The target was the ribonuclease P protein component from an unclassified Candidatus Kentron, a subunit of the enzyme that trims precursor tRNA.

Target sequence: MNPIPASSQDSSSQDHPVSNGFPRSLRLRHKRDYARVFDAPCRSIDAIAVVLGRRNDQGVPRLGLAISKRRVRRAVARNRIKRLTRESFRTHRRQLQGLDVVIIAKAAMESIETADFFRSLERHWKKIRNRCDSS

Starting 68-residue minibinder: QKELEEMDRLMYEAMIESVELSPEQRAVLAKGPGAKEFRAFLREASKLSPEEFDRKFREFIKARKKAQ

Folding the sequences together gives this model.
Amino acid sequence: MNPIPASSQDSSSQDHPVSNGFPRSLRLRHKRDYARVFDAPCRSIDAIAVVLGRRNDQGVPRLGLAISKRRVRRAVARNRIKRLTRESFRTHRRQLQGLDVVIIAKAAMESIETADFFRSLERHWKKIRNRCDSS
Amino acid sequence: QKELEEMDRLMYEAMIESVELSPEQRAVLAKGPGAKEFRAFLREASKLSPEEFDRKFREFIKARKKAQ
């Protein structure tokens, strides 16, 4: 009989944050990276958002969010926009490979229903892909 | 022309929001350069490493504060 002295036994009970999280590797992290996108962006604009894109050398897609307190007053609304945008970005990673993307929220983004929110972002991803590839 | 200027203003505001400026730094930018001047700075500075960008950005703010 060999009891396993497993100090190396798994701690996988802590893995749920990973499945719900938005990893740092998918985030624009530096002011300089935002500045690059703002300098010469590919653009997609609708009633709820301005979406800016630029090719990167990283391979992975990266997301920056600009959600002003002036345009989106309620903190719960800003957090909802962050959550939904990150979810859509993450699930479209393959389509967005090699792009840095900044999303500037307009006031209307606060009150749009979830289904329309996702449909709007999916249209933006397609346009940004196409426009950044054409430039 | 108005749409391009509106876009520059939105991008300027977005940059200020995304970089977590101090209240003093925000006040300097609010009084100082317009979106076009800031964009010209970004065009040149965005070619630098992230660390060099941060240094140049601090210099840009400091220079604007002195001019006020």

The site centred on a target helix running from Lys31 to Asp39, where charged side chains surround Tyr34, Ala35 and Phe38. Neighbouring strands supplied the hydrophobic Val50, Leu52 and Ile104, and flanking loops carried Arg29, Arg70 and Arg71. All structures and binding effects were computed rather than measured, and may be mistaken. Each round applied its swaps to the parent, the best binder so far.

## Round 1: Positions 19 and 50

Val19→Ala and Pro50→Arg together raised predicted affinity. Pro50 had only grazed the target's His30 and Arg32, whereas arginine lay against both and formed a salt bridge with Asp33, despite the like charge of Arg62 nearby. Ala19 kept valine's contact with target Lys31 and added Tyr34. Neither swap could be credited alone, and both were carried forward.

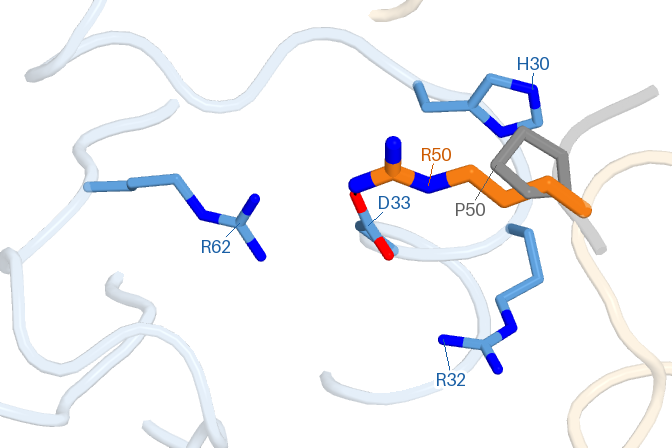
Pro50→Arg beside target His30, Arg32, Asp33 and Arg62, with the old side chain gray, the new one orange and target residues blue. These views use one predicted model apiece and draw its polar contacts as dashes; the description keeps to bonds found in a majority of the models.

## Round 2: Position 15

With Met15→Phe, predicted affinity was much higher, and this variant became the parent. Both side chains rested against the target's Lys31, Tyr34 and Phe38. The gain therefore probably reflected fit, since a rigid ring may fill this partly aromatic surface better than flexible methionine.

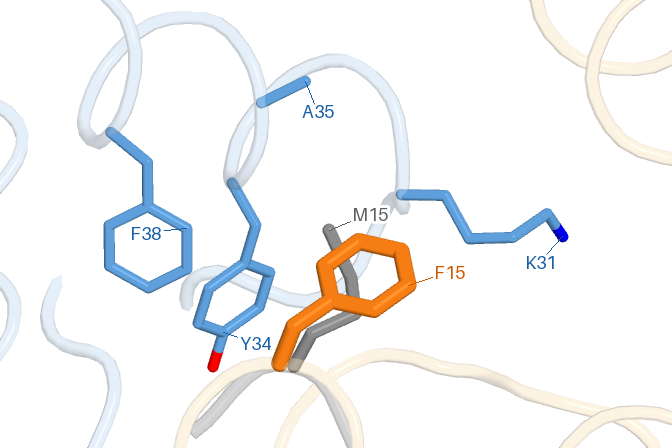
Met15→Phe among target Lys31, Tyr34, Ala35 and Phe38.

## Round 3: Position 57

Phe57→Pro lowered predicted affinity sharply and was discarded. In the binder's fourth helix, phenylalanine had leaned on target Lys31, while proline made no lasting contact. Proline also lacks the backbone NH used in helical hydrogen bonds, so it may have disturbed the fold.

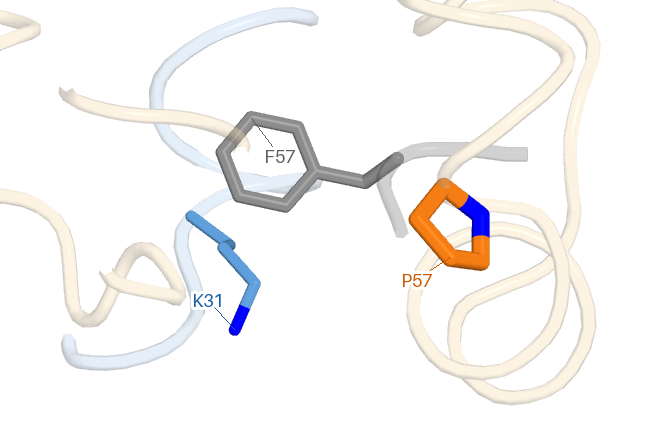
Phe57→Pro next to target Lys31.

## Round 4: Positions 17 and 18

Predicted affinity was far lower after Glu17→Ile and Ser18→Met, and the parent stood. Glu17 had touched target Ala66, while Ser18 had hydrogen bonded to target Tyre34 and the Leu65 backbone. The variant could not be placed reliably, leaving its contacts unknown. Methionine may have been too large for serine's polar niche, but the swaps were not separated.

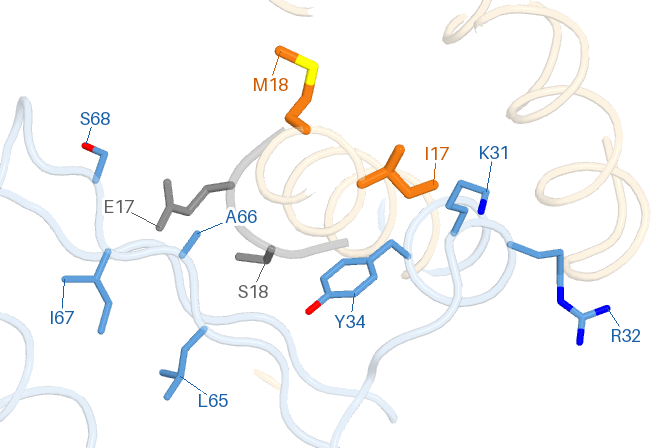
Glu17→Ile and Ser18→Met overlaid on the parent's pose, near target Tyr34, Leu65, Ala66 and Ser68.

## Round 5: Positions 19 and 50 revisited

Ala19→Val and Arg50→Pro restored the original residues and gave lower predicted affinity. Valine touched the same target residues as alanine, but proline could not reproduce arginine's hydrogen bond to target His30. Backbone hydrogen bonds from binder Ser18 and Glu20 to target Tyr34 and Arg29, gained in round 1, also disappeared. Ala19 and Arg50 stayed.

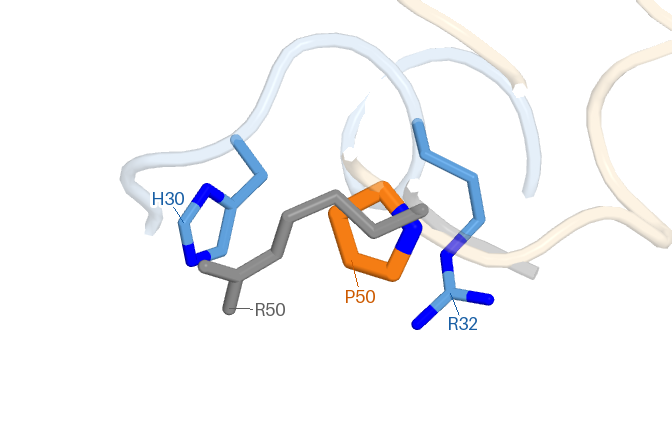
Arg50→Pro beside target His30 and Arg32.

## Round 6: Position 19

Ala19→Tyr brought a steep fall in predicted affinity and was rejected. In the loop after the binder's first helix, tyrosine retained target Lys31 but exchanged Tyr34 for His30, and binder Ser18 lost its hydrogen bond to Tyr34. The ring was probably too bulky for this turn.

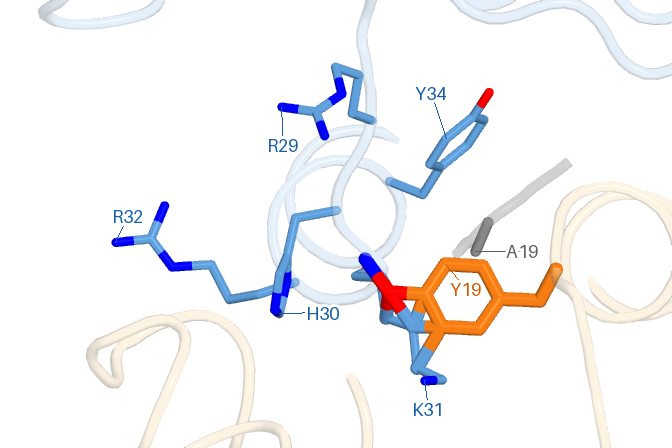
Ala19→Tyr with target Arg29, His30, Lys31, Arg32 and Tyr34.

## Round 7: Position 46

Ser46→His left predicted affinity essentially unchanged, so serine remained. From the binder's third helix, histidine preserved contacts with target Ala35 and Asp39, reached Arg36 and added a backbone hydrogen bond to Arg32. Losses elsewhere, including binder Leu42 against target Phe38, may have offset these gains.

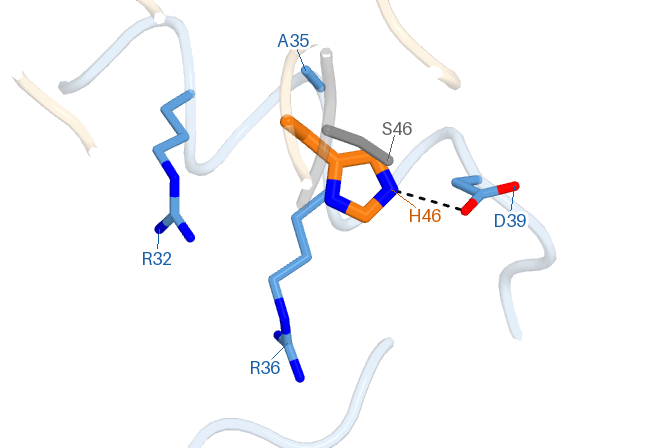
Ser46→His facing target Arg32, Ala35, Arg36 and Asp39.

## Round 8: Positions 11 and 25

Met11→Phe with Gln25→Asp made little difference to predicted affinity, and neither was kept. The ring retained methionine's target partners, Phe38, Pro41 and Leu52, and added Arg43 and Ile104. Asp25 lost glutamine's faint contact with target Lys31. Broader packing brought no net benefit in this combination.

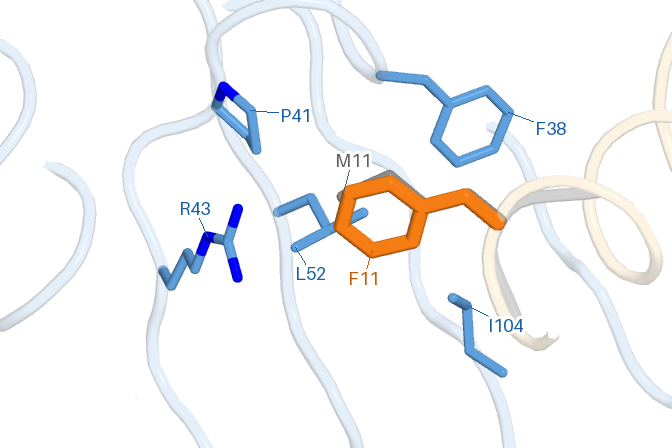
Met11→Phe among target Phe38, Pro41, Arg43, Leu52 and Ile104.

## Round 9: Positions 13 and 15

Combining Glu13→Ile with Phe15→Tyr made predicted affinity much lower, and both were dropped. Isoleucine forfeited glutamate's salt bridges to target Arg70 and Arg71. Tyrosine kept the ring's contacts and added a hydrogen bond to the target's Lys31 backbone. Lost charge pairing was a plausible cause, although burying a hydroxyl could also have been costly.

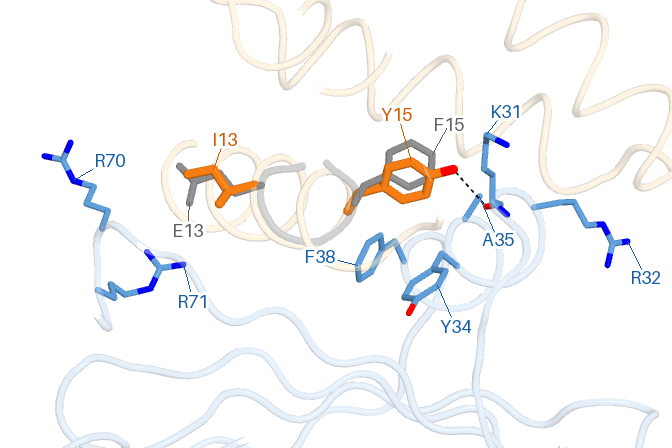
Glu13→Ile and Phe15→Tyr with target Lys31, Tyr34, Phe38, Arg70 and Arg71.

## Round 10: Positions 25 and 47

Gln25→Glu and Lys47→Arg yielded higher predicted affinity and a new parent. The contacts did not explain why. Glu25 only brushed target Lys31, as glutamine had, and Arg47 approached the like-charged target Arg54, whereas lysine had made no persistent contact.

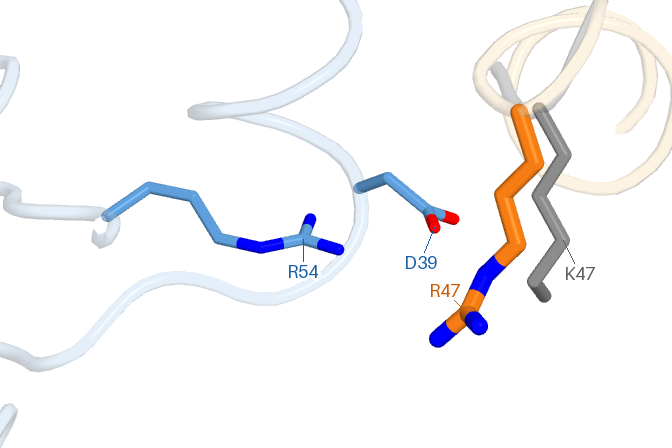
Lys47→Arg near target Asp39 and Arg54.

## Round 11: Positions 11 and 21

Predicted affinity dropped greatly with Met11→Tyr and Leu21→Trp, which were set aside. Tyrosine kept target Phe38 and Leu52 and hydrogen bonded to Arg43, while tryptophan, like leucine, lay against target Lys31. However, binder Ser18 and Glu20 lost their hydrogen bonds to the target backbone at Leu65 and Arg29, suggesting that added bulk displaced this segment.

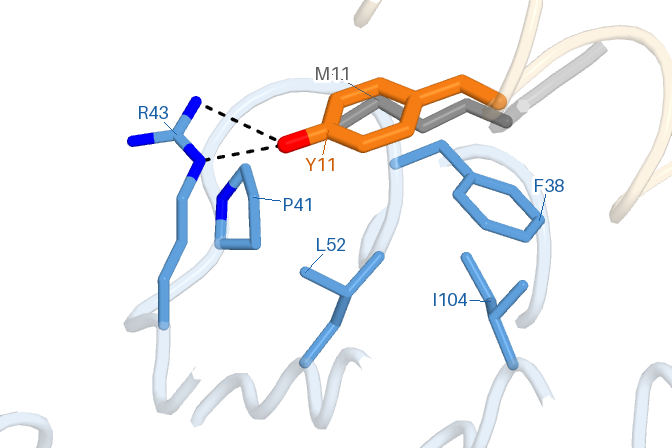
Met11→Tyr among target Phe38, Pro41, Arg43, Leu52 and Ile104.

## Round 12: Positions 25 and 54

After Glu25→Asn and Asp54→Ser, predicted affinity was about the same, and the parent was retained. The two acids had only skimmed target Lys31 and His30, respectively, and their replacements found no stable partner. Both positions appeared peripheral.

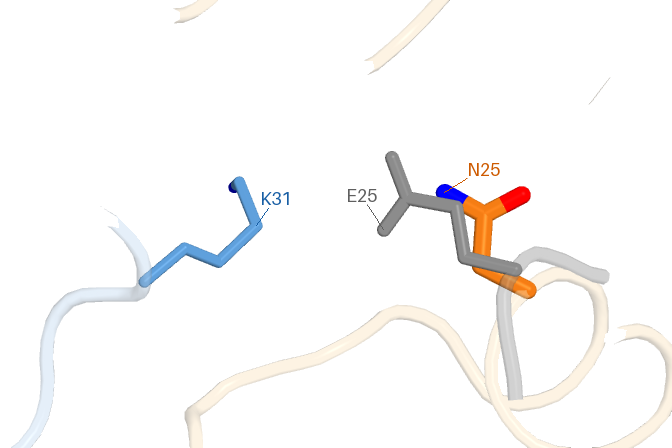
Glu25→Asn near target Lys31.

## Round 13: Positions 17 and 19

Glu17→Asp with Ala19→Leu gave far lower predicted affinity and was not adopted. Aspartate traded target Ala66 for Ser68 and salt bridges to Arg70 and Arg71. Leucine touched target Lys31 as well as Tyr34, but binder Phe15 lost Lys31 and binder Ser18 lost its hydrogen bond to Tyr34. As in round 6, crowding at position 19 seemed likely.

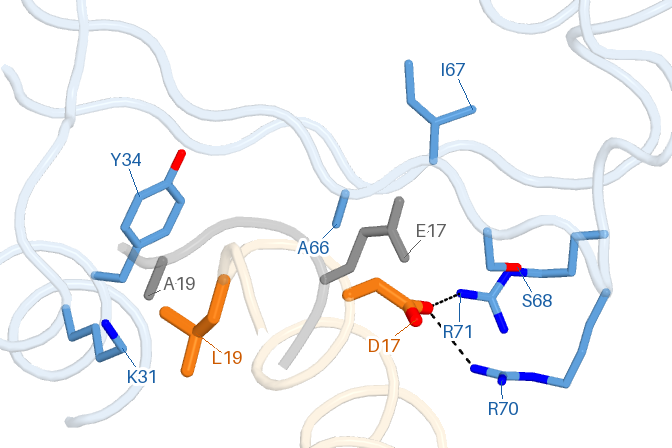
Glu17→Asp and Ala19→Leu with target Lys31, Tyr34, Ser68, Arg70 and Arg71.

## Round 14: Positions 14 and 46

Ala14→Phe and Ser46→Leu reduced predicted affinity severely, so neither survived. Alanine had touched only target Ile104, while phenylalanine also reached Tyr34, Val37, Phe38, Leu52 and Val102. Binder Phe15 lost target Phe38, perhaps pushed aside by the new ring. Leu46 also lacked serine's hydrogen bond to target Asp39, so either swap could have contributed.

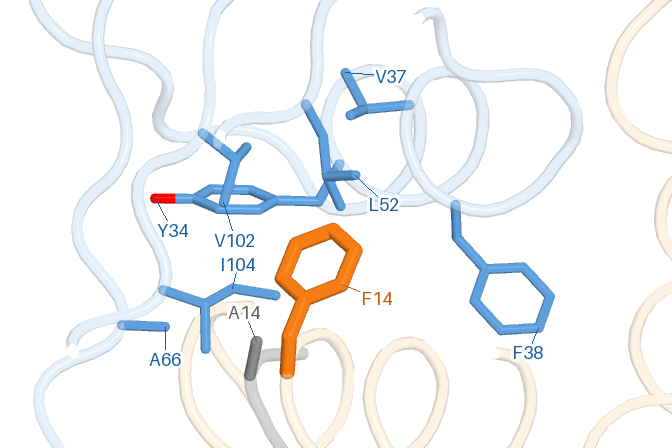
Ala14→Phe among target Tyr34, Val37, Phe38, Leu52, Val102 and Ile104.

## Round 15: Positions 17 and 54

Predicted affinity held roughly level with Glu17→Asp and Asp54→Leu, and the parent stayed. Asp17 left target Ala66 and scarcely reached Ser68, while Leu54 replaced a marginal contact with target His30 by settling against Lys31. The tolerance of aspartate here pointed to Leu19 as the likelier problem in round 13.

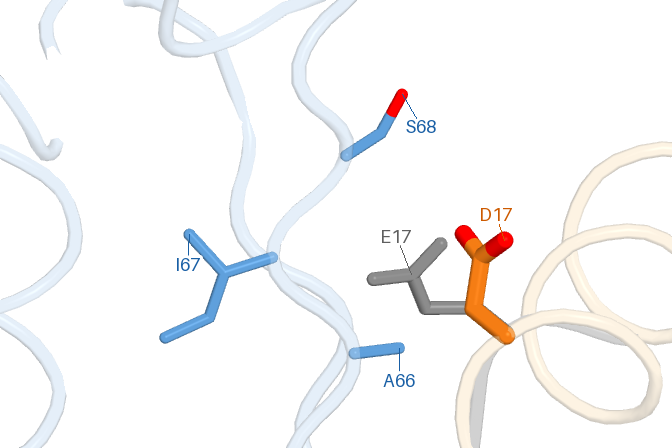
Glu17→Asp beside target Ala66, Ile67 and Ser68.

## Round 16: Positions 21 and 48

The loop swaps Leu21→Met and Leu48→Met lowered predicted affinity and were discarded. Met21 hardly reached target Lys31, against which leucine had rested. Position 48 kept its backbone hydrogen bond to target Arg32, so looser packing at position 21 was a possible explanation.

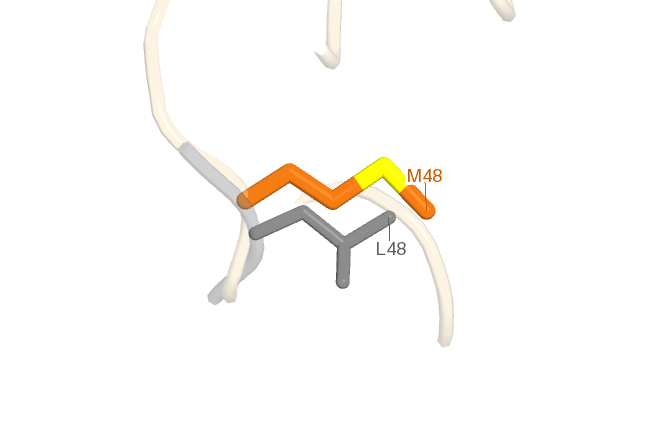
Leu48→Met, with no target residue close enough to be drawn.

## The resulting design

The best design came from round 10 and carried Met15→Phe, Val19→Ala, Gln25→Glu, Lys47→Arg and Pro50→Arg. Its predicted affinity was far higher than that of the starting binder, and its interface was modelled with confidence.

Final sequence: QKELEEMDRLMYEAFIESAELSPEERAVLAKGPGAKEFRAFLREASRLSREEFDRKFREFIKARKKAQ

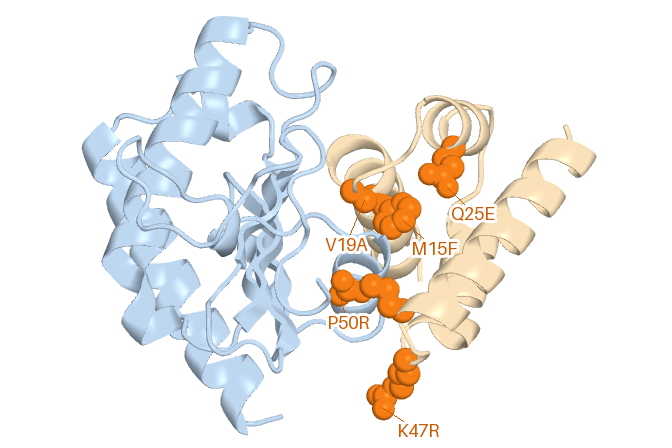
The final complex, with the target pale blue, the binder pale orange and side chains that differ from the start as orange spheres.

The predictions favored a hydrophobic face against the target helix. Binder Phe15, the only swap shown to help by itself, met target Lys31, Tyr34 and Phe38, supported by the binder's Met11, Leu21, Leu42, Phe53 and Phe57. Complementary charges lined the edges, pairing binder Glu13 with target Arg70 and Arg71, binder Glu20 with target Arg29, and binder Arg50 with target Asp33.

They also favored small residues at binder positions 14, 18 and 19, with Ser18 hydrogen bonding to the target backbone, while positions 25, 46 and 54 tolerated some variation. They argued against proline at position 57 and bulk at position 19 and, less directly because the swaps were paired, against enlarging Ala14 or Ser18 or replacing Glu13 or Leu21. Extra contacts did not reliably raise predicted affinity when existing packing and hydrogen bonds were lost in exchange.